Student: The target is the bacterial ribosomal silencing factor RsfS: MKLAKQVSQLLFEKKAEDVVLANLDGLTSVTDYFVICTCTSDLHSRAVADHVVDELAKSGIHPHHKEGYNSMKWILIDFVDVIVHVFQKEAREYYDLERLWGDAKFMRMRDEALSRN

The starting minibinder is: MSKEERKEILLDVKSDVMALLLMVSGARGSPENEREEVRERTKKAYEDAGLELSEEELDEFMKLVDEDPDEAIEEILEFFEEVKEMLQ

Predicted starting complex, target first:
């Protein structure tokens, strides 16, 4: 939970949209959380993914695996307990993780920096 | 096998499983774009797990992906649970 919320705020720092946290605990042993967001272009997706990786590296947190980086339509960053999915809109609709994991508890995340106002 | 080695194997297999789950879920709409990638990633998942996979078994799984992707997804998840149990 703590890492998933941290990732969500890093996504907002680079203007990712429609940030959703999925709690998978009890549904699968693959991971505990997905953090899912939408980006608008290949460049935007790369900037968001790089930001998450670079900022977490400052805390000594490194991904076990990254995939889809060259395609930019879907980027997967595996931090073991948290898996980050950075989609462009069409890919997000196509893969439809929300349907696949429909029994998960989904939480729409909000940018906490904006909520202070 | 050390505890650290078992953890590394499991994490590699998990990465393969996650990629497979996403690619198979997408196959519902456009299977031919990703069919070869699913085939190759299934082989990699077995290789990473240290398990043998015959061409016949692989062909049967690929047929399942084409005909019933939801069932294929369940088999991928079951495979991961079996690997976890094997490595305990």
């Amino acid at each position: 939970m703590k890492l998933a919320k941290q990732v969500s705020q890093l996504l907002f720092e680079k203007k990712a949209e429609d940030v959703v946290l999925a709690n998978l605990d009890g549904l699968t042993s693959v991971t505990d959380y997905f953090v899912i967001c939408t980006c608008t272009s290949d460049l935007h997706s790369r900037a968001v993914a790089d930001h998450v990786v670079d900022e977490l590296a400052k805390s000594g947190i490194h991904p076990h695996h990254k995939e889809g980086y060259n395609s930019m339509k879907w980027i997967l960053i595996d931090f073991v307990d948290v898996i980050v999915h950075v989609f462009q809109k069409e890919a997000r609709e196509y893969y439809d993780l929300e349907r696949l994991w429909g029994d998960a508890k989904f939480m729409r995340m909000r940018d906490e920096a904006l909520s202070r106002n | 096998m050390s505890k650290e080695e078992r953890k590394e194997i499991l994490l590699d297999v998990k990465s393969d499983v996650m990629a497979l789950l996403l690619m198979v879920s997408g196959a519902r709409g456009s299977p031919e774009n990703e069919r070869e990638e699913v085939r190759e990633r299934t082989k990699k998942a077995y290789e990473d797990a240290g398990l043998e996979l015959s061409e016949e078994e692989l062909d049967e799984f690929m047929k399942l992906v084409d005909e019933d992707p939801d069932e294929a997804i369940e088999e991928i998840l079951e495979f991961f649970e079996e690997v976890k149990e094997m490595l305990q």

Tutor: All structures and binding effects here are computed predictions, not measurements.

Student: The first step is G29N+S30N. Binder G29 grazes target Y94, and binder S30 makes a backbone hydrogen bond to it. Is this variant predicted to improve on the start?

Tutor: Yes, it is a predicted improvement, and both mutations stay. Both asparagines rest against target Y94, and N29 hydrogen-bonds to its backbone. Fuller contact with that tyrosine probably helps, though neither mutation can be credited alone.

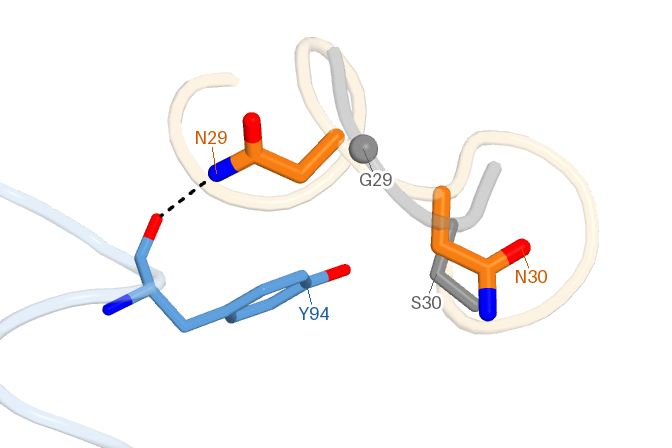
G29N+S30N beside target Y94, with old side chains gray, new ones orange and target residues blue. The close-ups each come from a single predicted structure, whose polar contacts are dashed; the text goes by what most predictions agree on, which may be fewer bonds.

Student: Binder S15 lies against target H65 and hydrogen-bonds to target D78. Is S15Q going to bind worse?

Tutor: Yes, worse in the prediction, so serine stays. The variant has no reliable pose, but glutamine may be too long for this polar spot.

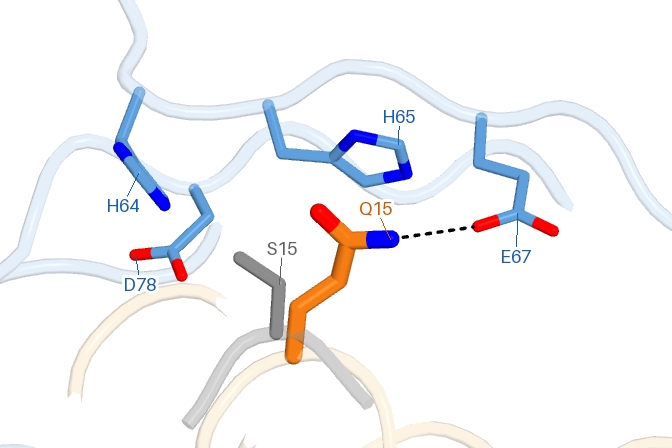
S15Q near target H64, H65, E67 and D78.

Student: Binder S25 lightly touches target Y94, Y95 and L100, while binder L77 brushes target T28, V30 and W101. How does S25A+L77I alter the interaction?

Tutor: The modelled interaction is diminished, and the pair is dropped. A25 sits against target L100, and I77 only grazes target W101. Losing the hydroxyl or leucine's reach could be responsible.

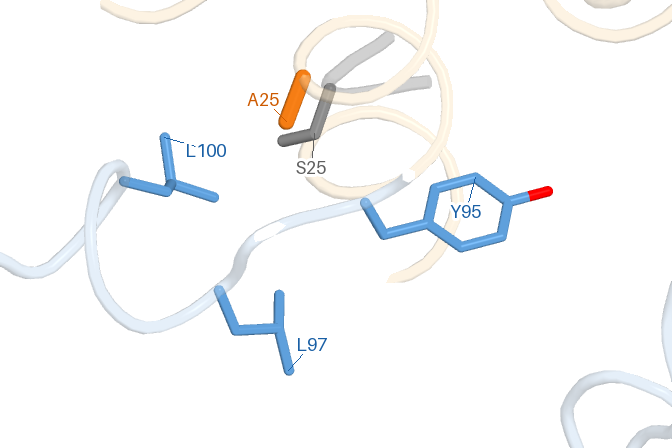
S25A near target Y95, L97 and L100.

Student: S25I+E34I changes that serine along with binder E34 in helix 2, which contacts and hydrogen-bonds to target Y94 and Y95. Does it make a better or worse binder?

Tutor: A worse one, by prediction, so neither is kept. No dependable pose emerges, though isoleucine's side chain cannot replace the glutamate's hydrogen bonds, which may matter.

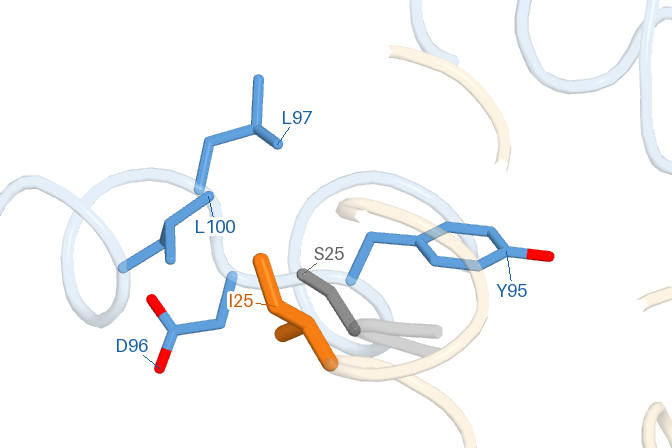
S25I near target Y95, D96, L97 and L100.

Student: Binder K14 touches target V30 and V80, bonds to the latter's backbone and forms a salt bridge with target D78, also the partner of binder S15. Is K14E+S15T likely to strengthen binding?

Tutor: No, it is predicted to weaken it, and is discarded. T15 preserves serine's contacts. E14 still touches target V30 but puts negative charge near target D78. Repulsion may contribute, though the mutations are not separated.

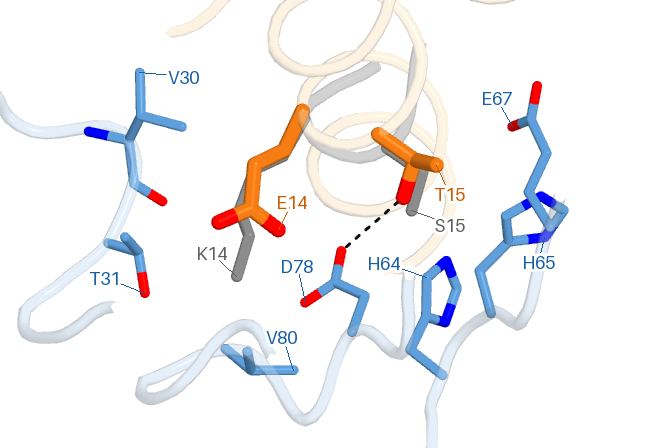
K14E+S15T near target V30, H65, D78 and V80.

Student: Binder M18, in helix 1, nestles against target V30, F34 and I83. Does M18I improve on the best design so far?

Tutor: Yes, the predicted gain is large, and it carries forward. I18 contacts target V30, L76 and I83. A branched, less flexible side chain plausibly fits this hydrophobic patch better.

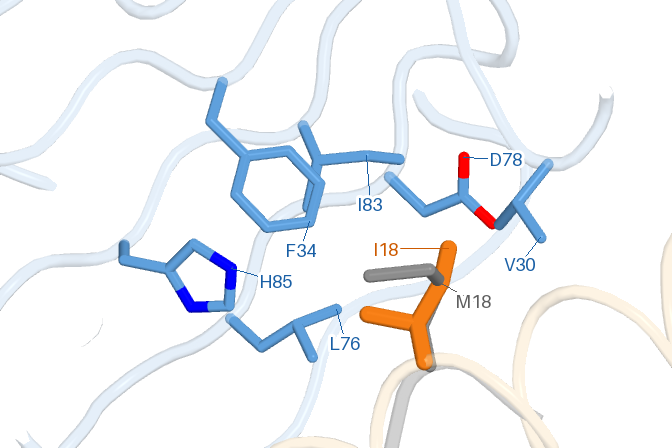
M18I among target V30, F34, L76 and I83.

Student: Binder T42 in helix 2 and E75 in helix 4 have no lasting target contact. Is T42M+E75A going to bind worse?

Tutor: No, predicted binding is about equal, and the pair is not adopted. Neither new residue engages the target, which probably explains it.

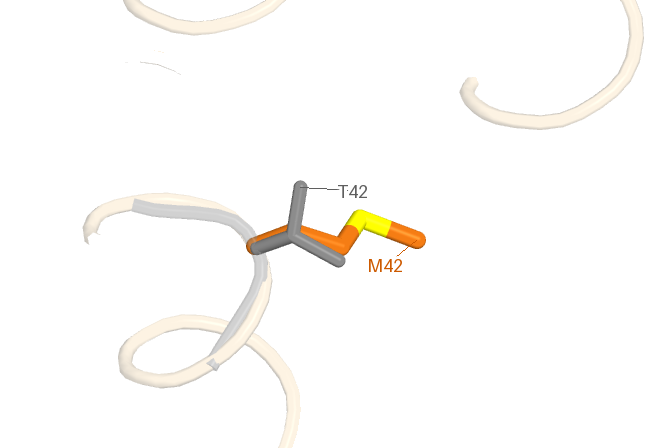
T42M, with no target residue close enough to draw.

Student: Binder A19 skims target E67 and L76, and binder G26 makes a backbone hydrogen bond to target Y94. What does A19G+G26A do to the interaction?

Tutor: It diminishes the computed interaction, so both are left behind. G19 has no steady contact, while A26 presses against target Y94 and Y95. Glycine may loosen helix 1, or the added methyl may crowd the tyrosines.

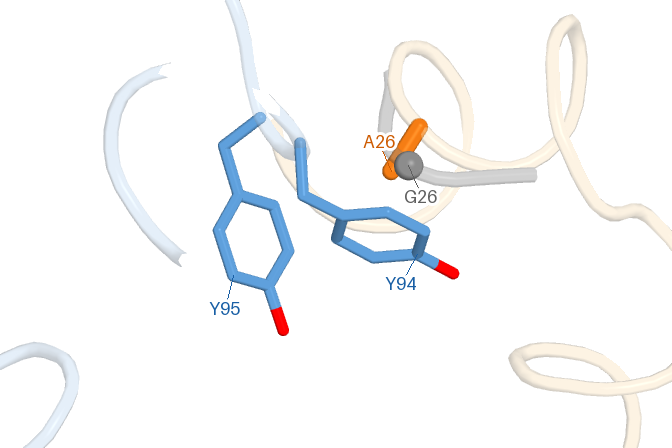
G26A beside target Y94 and Y95.

Student: Binder L22, in helix 1, contacts target W74, F87, Y95 and L97. Is the binder better or worse with L22T?

Tutor: Better, as modelled, and threonine is kept. T22 retains all those partners except F87, and binder S25 now bonds to target Y95's backbone and meets target L100. The smaller residue may let the helix settle closer.

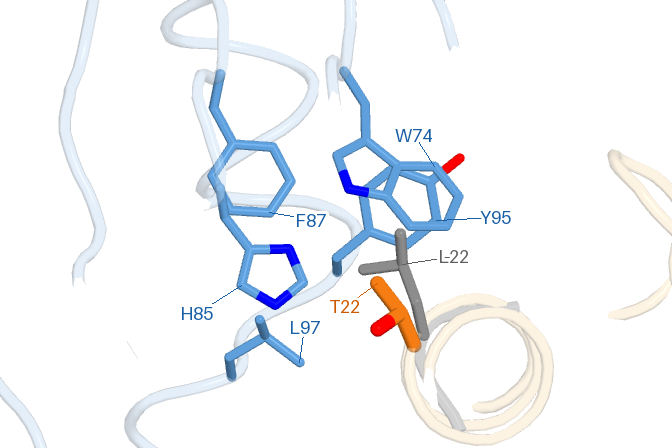
L22T among target W74, F87, Y95 and L97.

Student: Is G26L, at the glycine whose backbone bonds to target Y94, likely to strengthen binding?

Tutor: No, predicted binding is far weaker, so glycine stays. L26 lies against target Y94 and Y95, but binder L11 and D12 lose backbone bonds to target H64, and binder S25 loses its bond to target Y95. Bulk here probably displaces the helix.

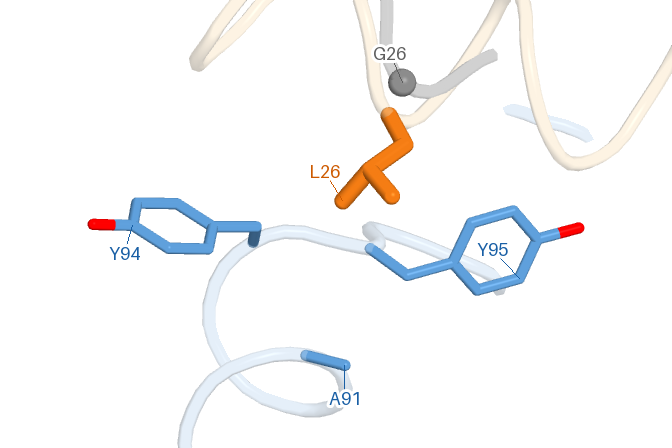
G26L near target A91, Y94 and Y95.

Student: Binder L11 rests against target H64 and V80, with a backbone bond to that histidine. Is L11A an improvement?

Tutor: No, it is predicted to be a large step backward, and is rejected. A11 touches target H64 but no longer target V80, suggesting that leucine's hydrophobic reach matters.

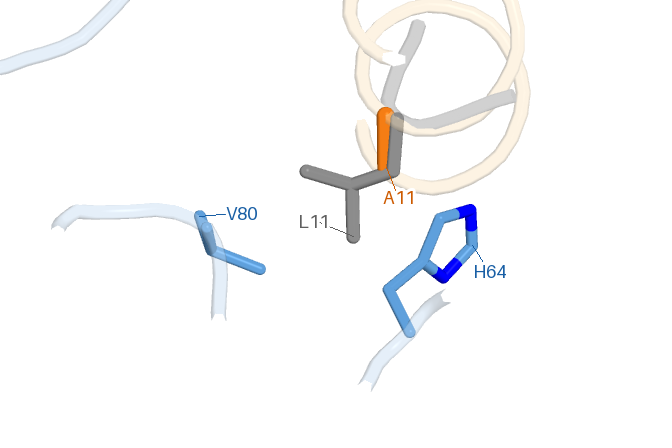
L11A beside target H64 and V80.

Student: Binder I18 now contacts target V30 and I83, and binder R41 in helix 2 forms a salt bridge with target E67. Will I18E+R41K bind worse?

Tutor: Yes, far worse by prediction, and neither stays. There is no trustworthy pose to inspect. Burying a charge in the hydrophobic patch is a plausible cause, although R41K may contribute.

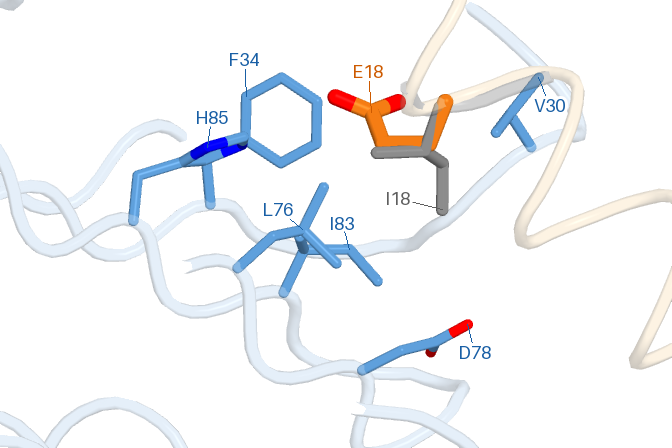
I18E, overlaid on the earlier design's pose, near target V30, F34, L76 and I83.

Student: Binder R28 sits near target R99, another positive charge. How does R28E change the interaction?

Tutor: The predicted interaction is greatly diminished, so arginine remains. E28 hardly reaches target R99, and helix 1 loses hydrogen bonds to target H64 and V30. Charge alone would suggest a gain, and the local contacts do not explain the loss.

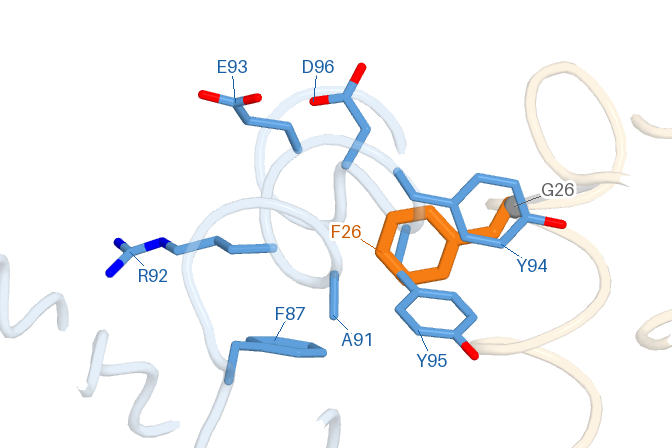
G26F, overlaid on the earlier design's pose, near target Y94 and Y95.

Student: And L11D+G26F? Binder L11 contacts target H64 and V80, while binder G26 bonds through its backbone to target Y94. Is that a better or worse binder?

Tutor: A far worse one in the prediction, with no reliable pose, so it is dropped. Both lost hydrophobic contact and crowding of the tyrosines could contribute. Like R28E, it leaves the best design so far unchanged.

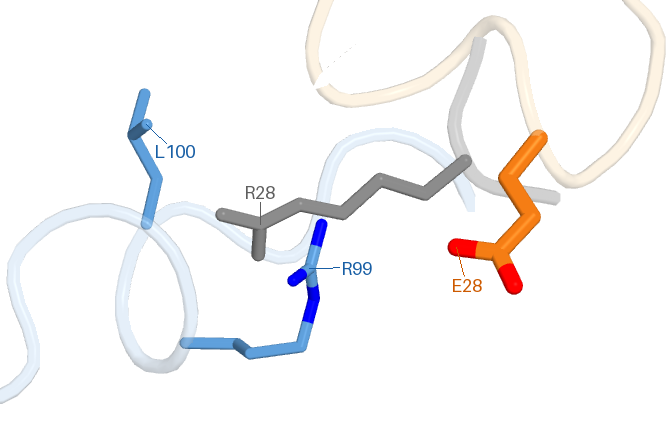
R28E near target R99 and L100.

Student: Binder S25 bonds to target Y95's backbone and touches target L100, while binder F80 in helix 4 leans on target V30. Is S25N+F80D likely to strengthen binding?

Tutor: No, it is expected to weaken it, and is set aside. N25 keeps serine's contacts and adds a bond to target D96's backbone, but D80 only grazes target S29 and V30. Lost aromatic packing may outweigh the extra bond.

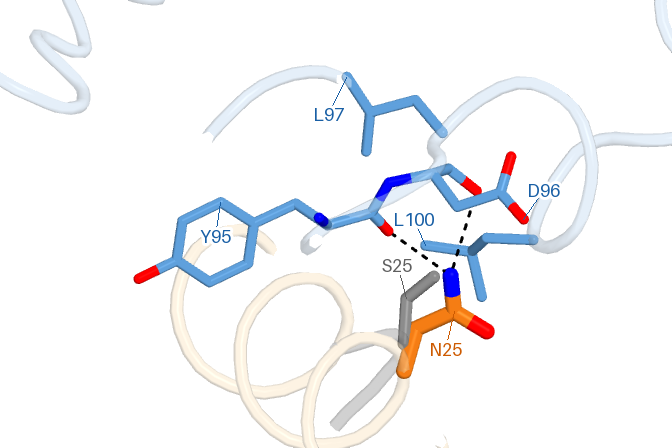
S25N near target Y95, D96, L97 and L100.

Student: Binder K14 now touches target V30 and bonds to its backbone, and binder A27 brushes target Y94. Does K14D+A27Y improve on the best design so far?

Tutor: No, the prediction is roughly equal, so it is not adopted. D14 still touches target V30, and Y27 makes a backbone bond to target Y94. Gains may offset losses, but an acid at binder position 14 appears tolerable in this pairing.

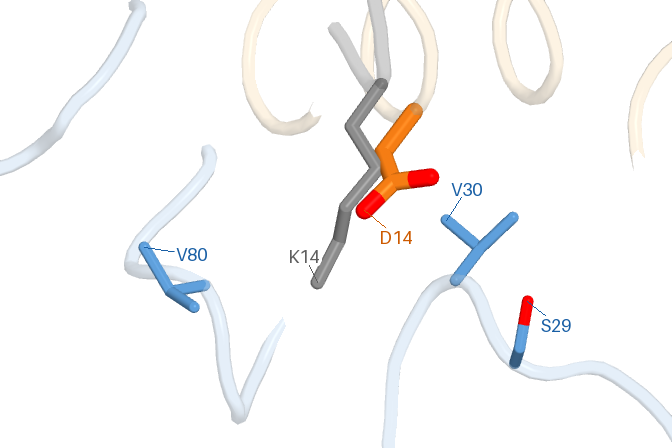
K14D near target S29, V30 and V80.

Student: In helix 2, binder N33 lies against target Y94, and binder R41 pairs with target E67. Is N33K+R41Q going to bind worse?

Tutor: No, it is predicted to bind better, and both carry forward. K33 still contacts target Y94, while Q41 gives up the salt bridge and grazes target Y69. Binder A19 and M23 gain contact with target Y69, and binder E34 with target Y94. That broader packing may explain the pair's advantage.

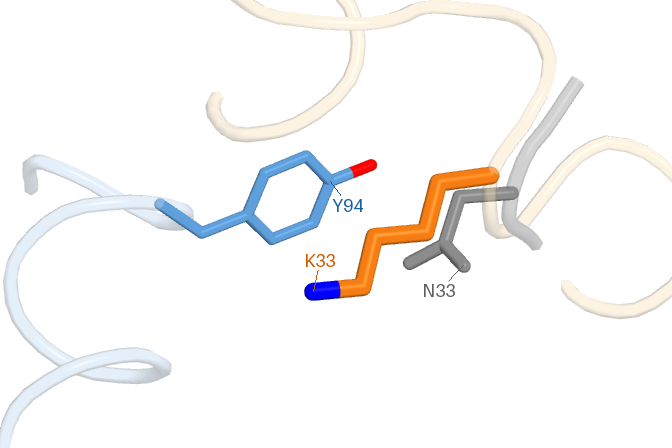
N33K beside target Y94.

Student: Binder E8, early in helix 1, just reaches target H64. How does E8M alter the interaction?

Tutor: It leaves the predicted interaction essentially unaltered, and is not kept. M8 makes the same glancing contact, probably too peripheral to matter.

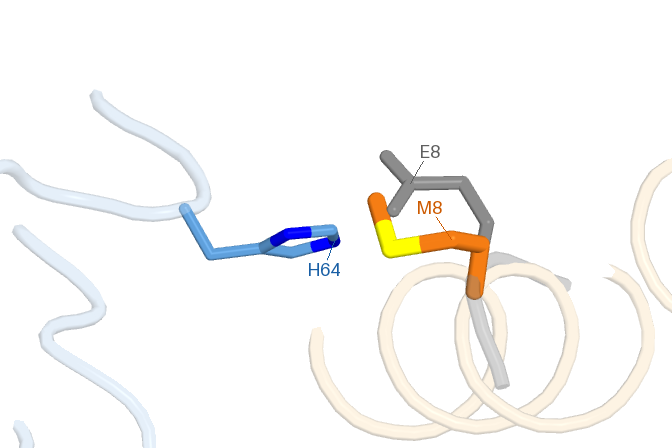
E8M beside target H64.

Student: Which design is best overall?

Tutor: The one carrying M18I+L22T+G29N+S30N+N33K+R41Q, predicted to bind far better than the start: MSKEERKEILLDVKSDVIALLTMVSGARNNPEKEREEVREQTKKAYEDAGLELSEEELDEFMKLVDEDPDEAIEEILEFFEEVKEMLQ

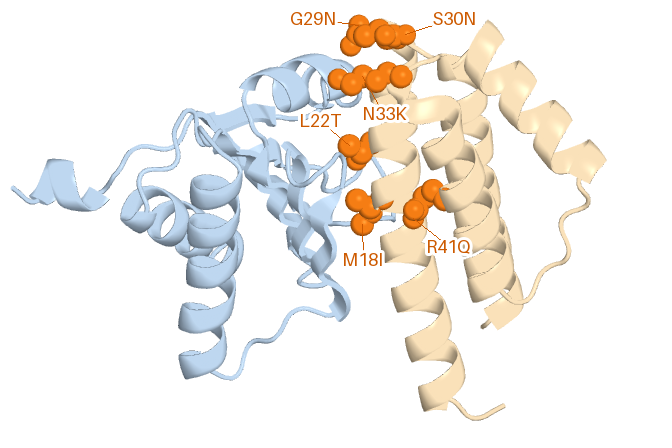
The final complex, with the target pale blue, the binder pale orange and side chains that differ from the start as orange spheres.

Student: What does this target want from a binder?

Tutor: The predictions favor an interface carried by binder helix 1, with leucine at 11 reaching target V80, isoleucine at 18 against target V30 and I83, and compact threonine at 22 beside target W74, Y95 and L97. Small serines at 15 and 25 supply hydrogen bonds, and glycine at 26 appears to leave room for target Y94 and Y95. Binder N29, N30, K33 and E34 surround that Y94, while binder F80 covers target V30.

The predictions argue against bulk at binder position 26, glutamine at 15, shortening L11 and reversing R28's charge. Acids at 11, 18 and 80 and replacements for S25 also look unfavorable, though that evidence comes only from paired mutations.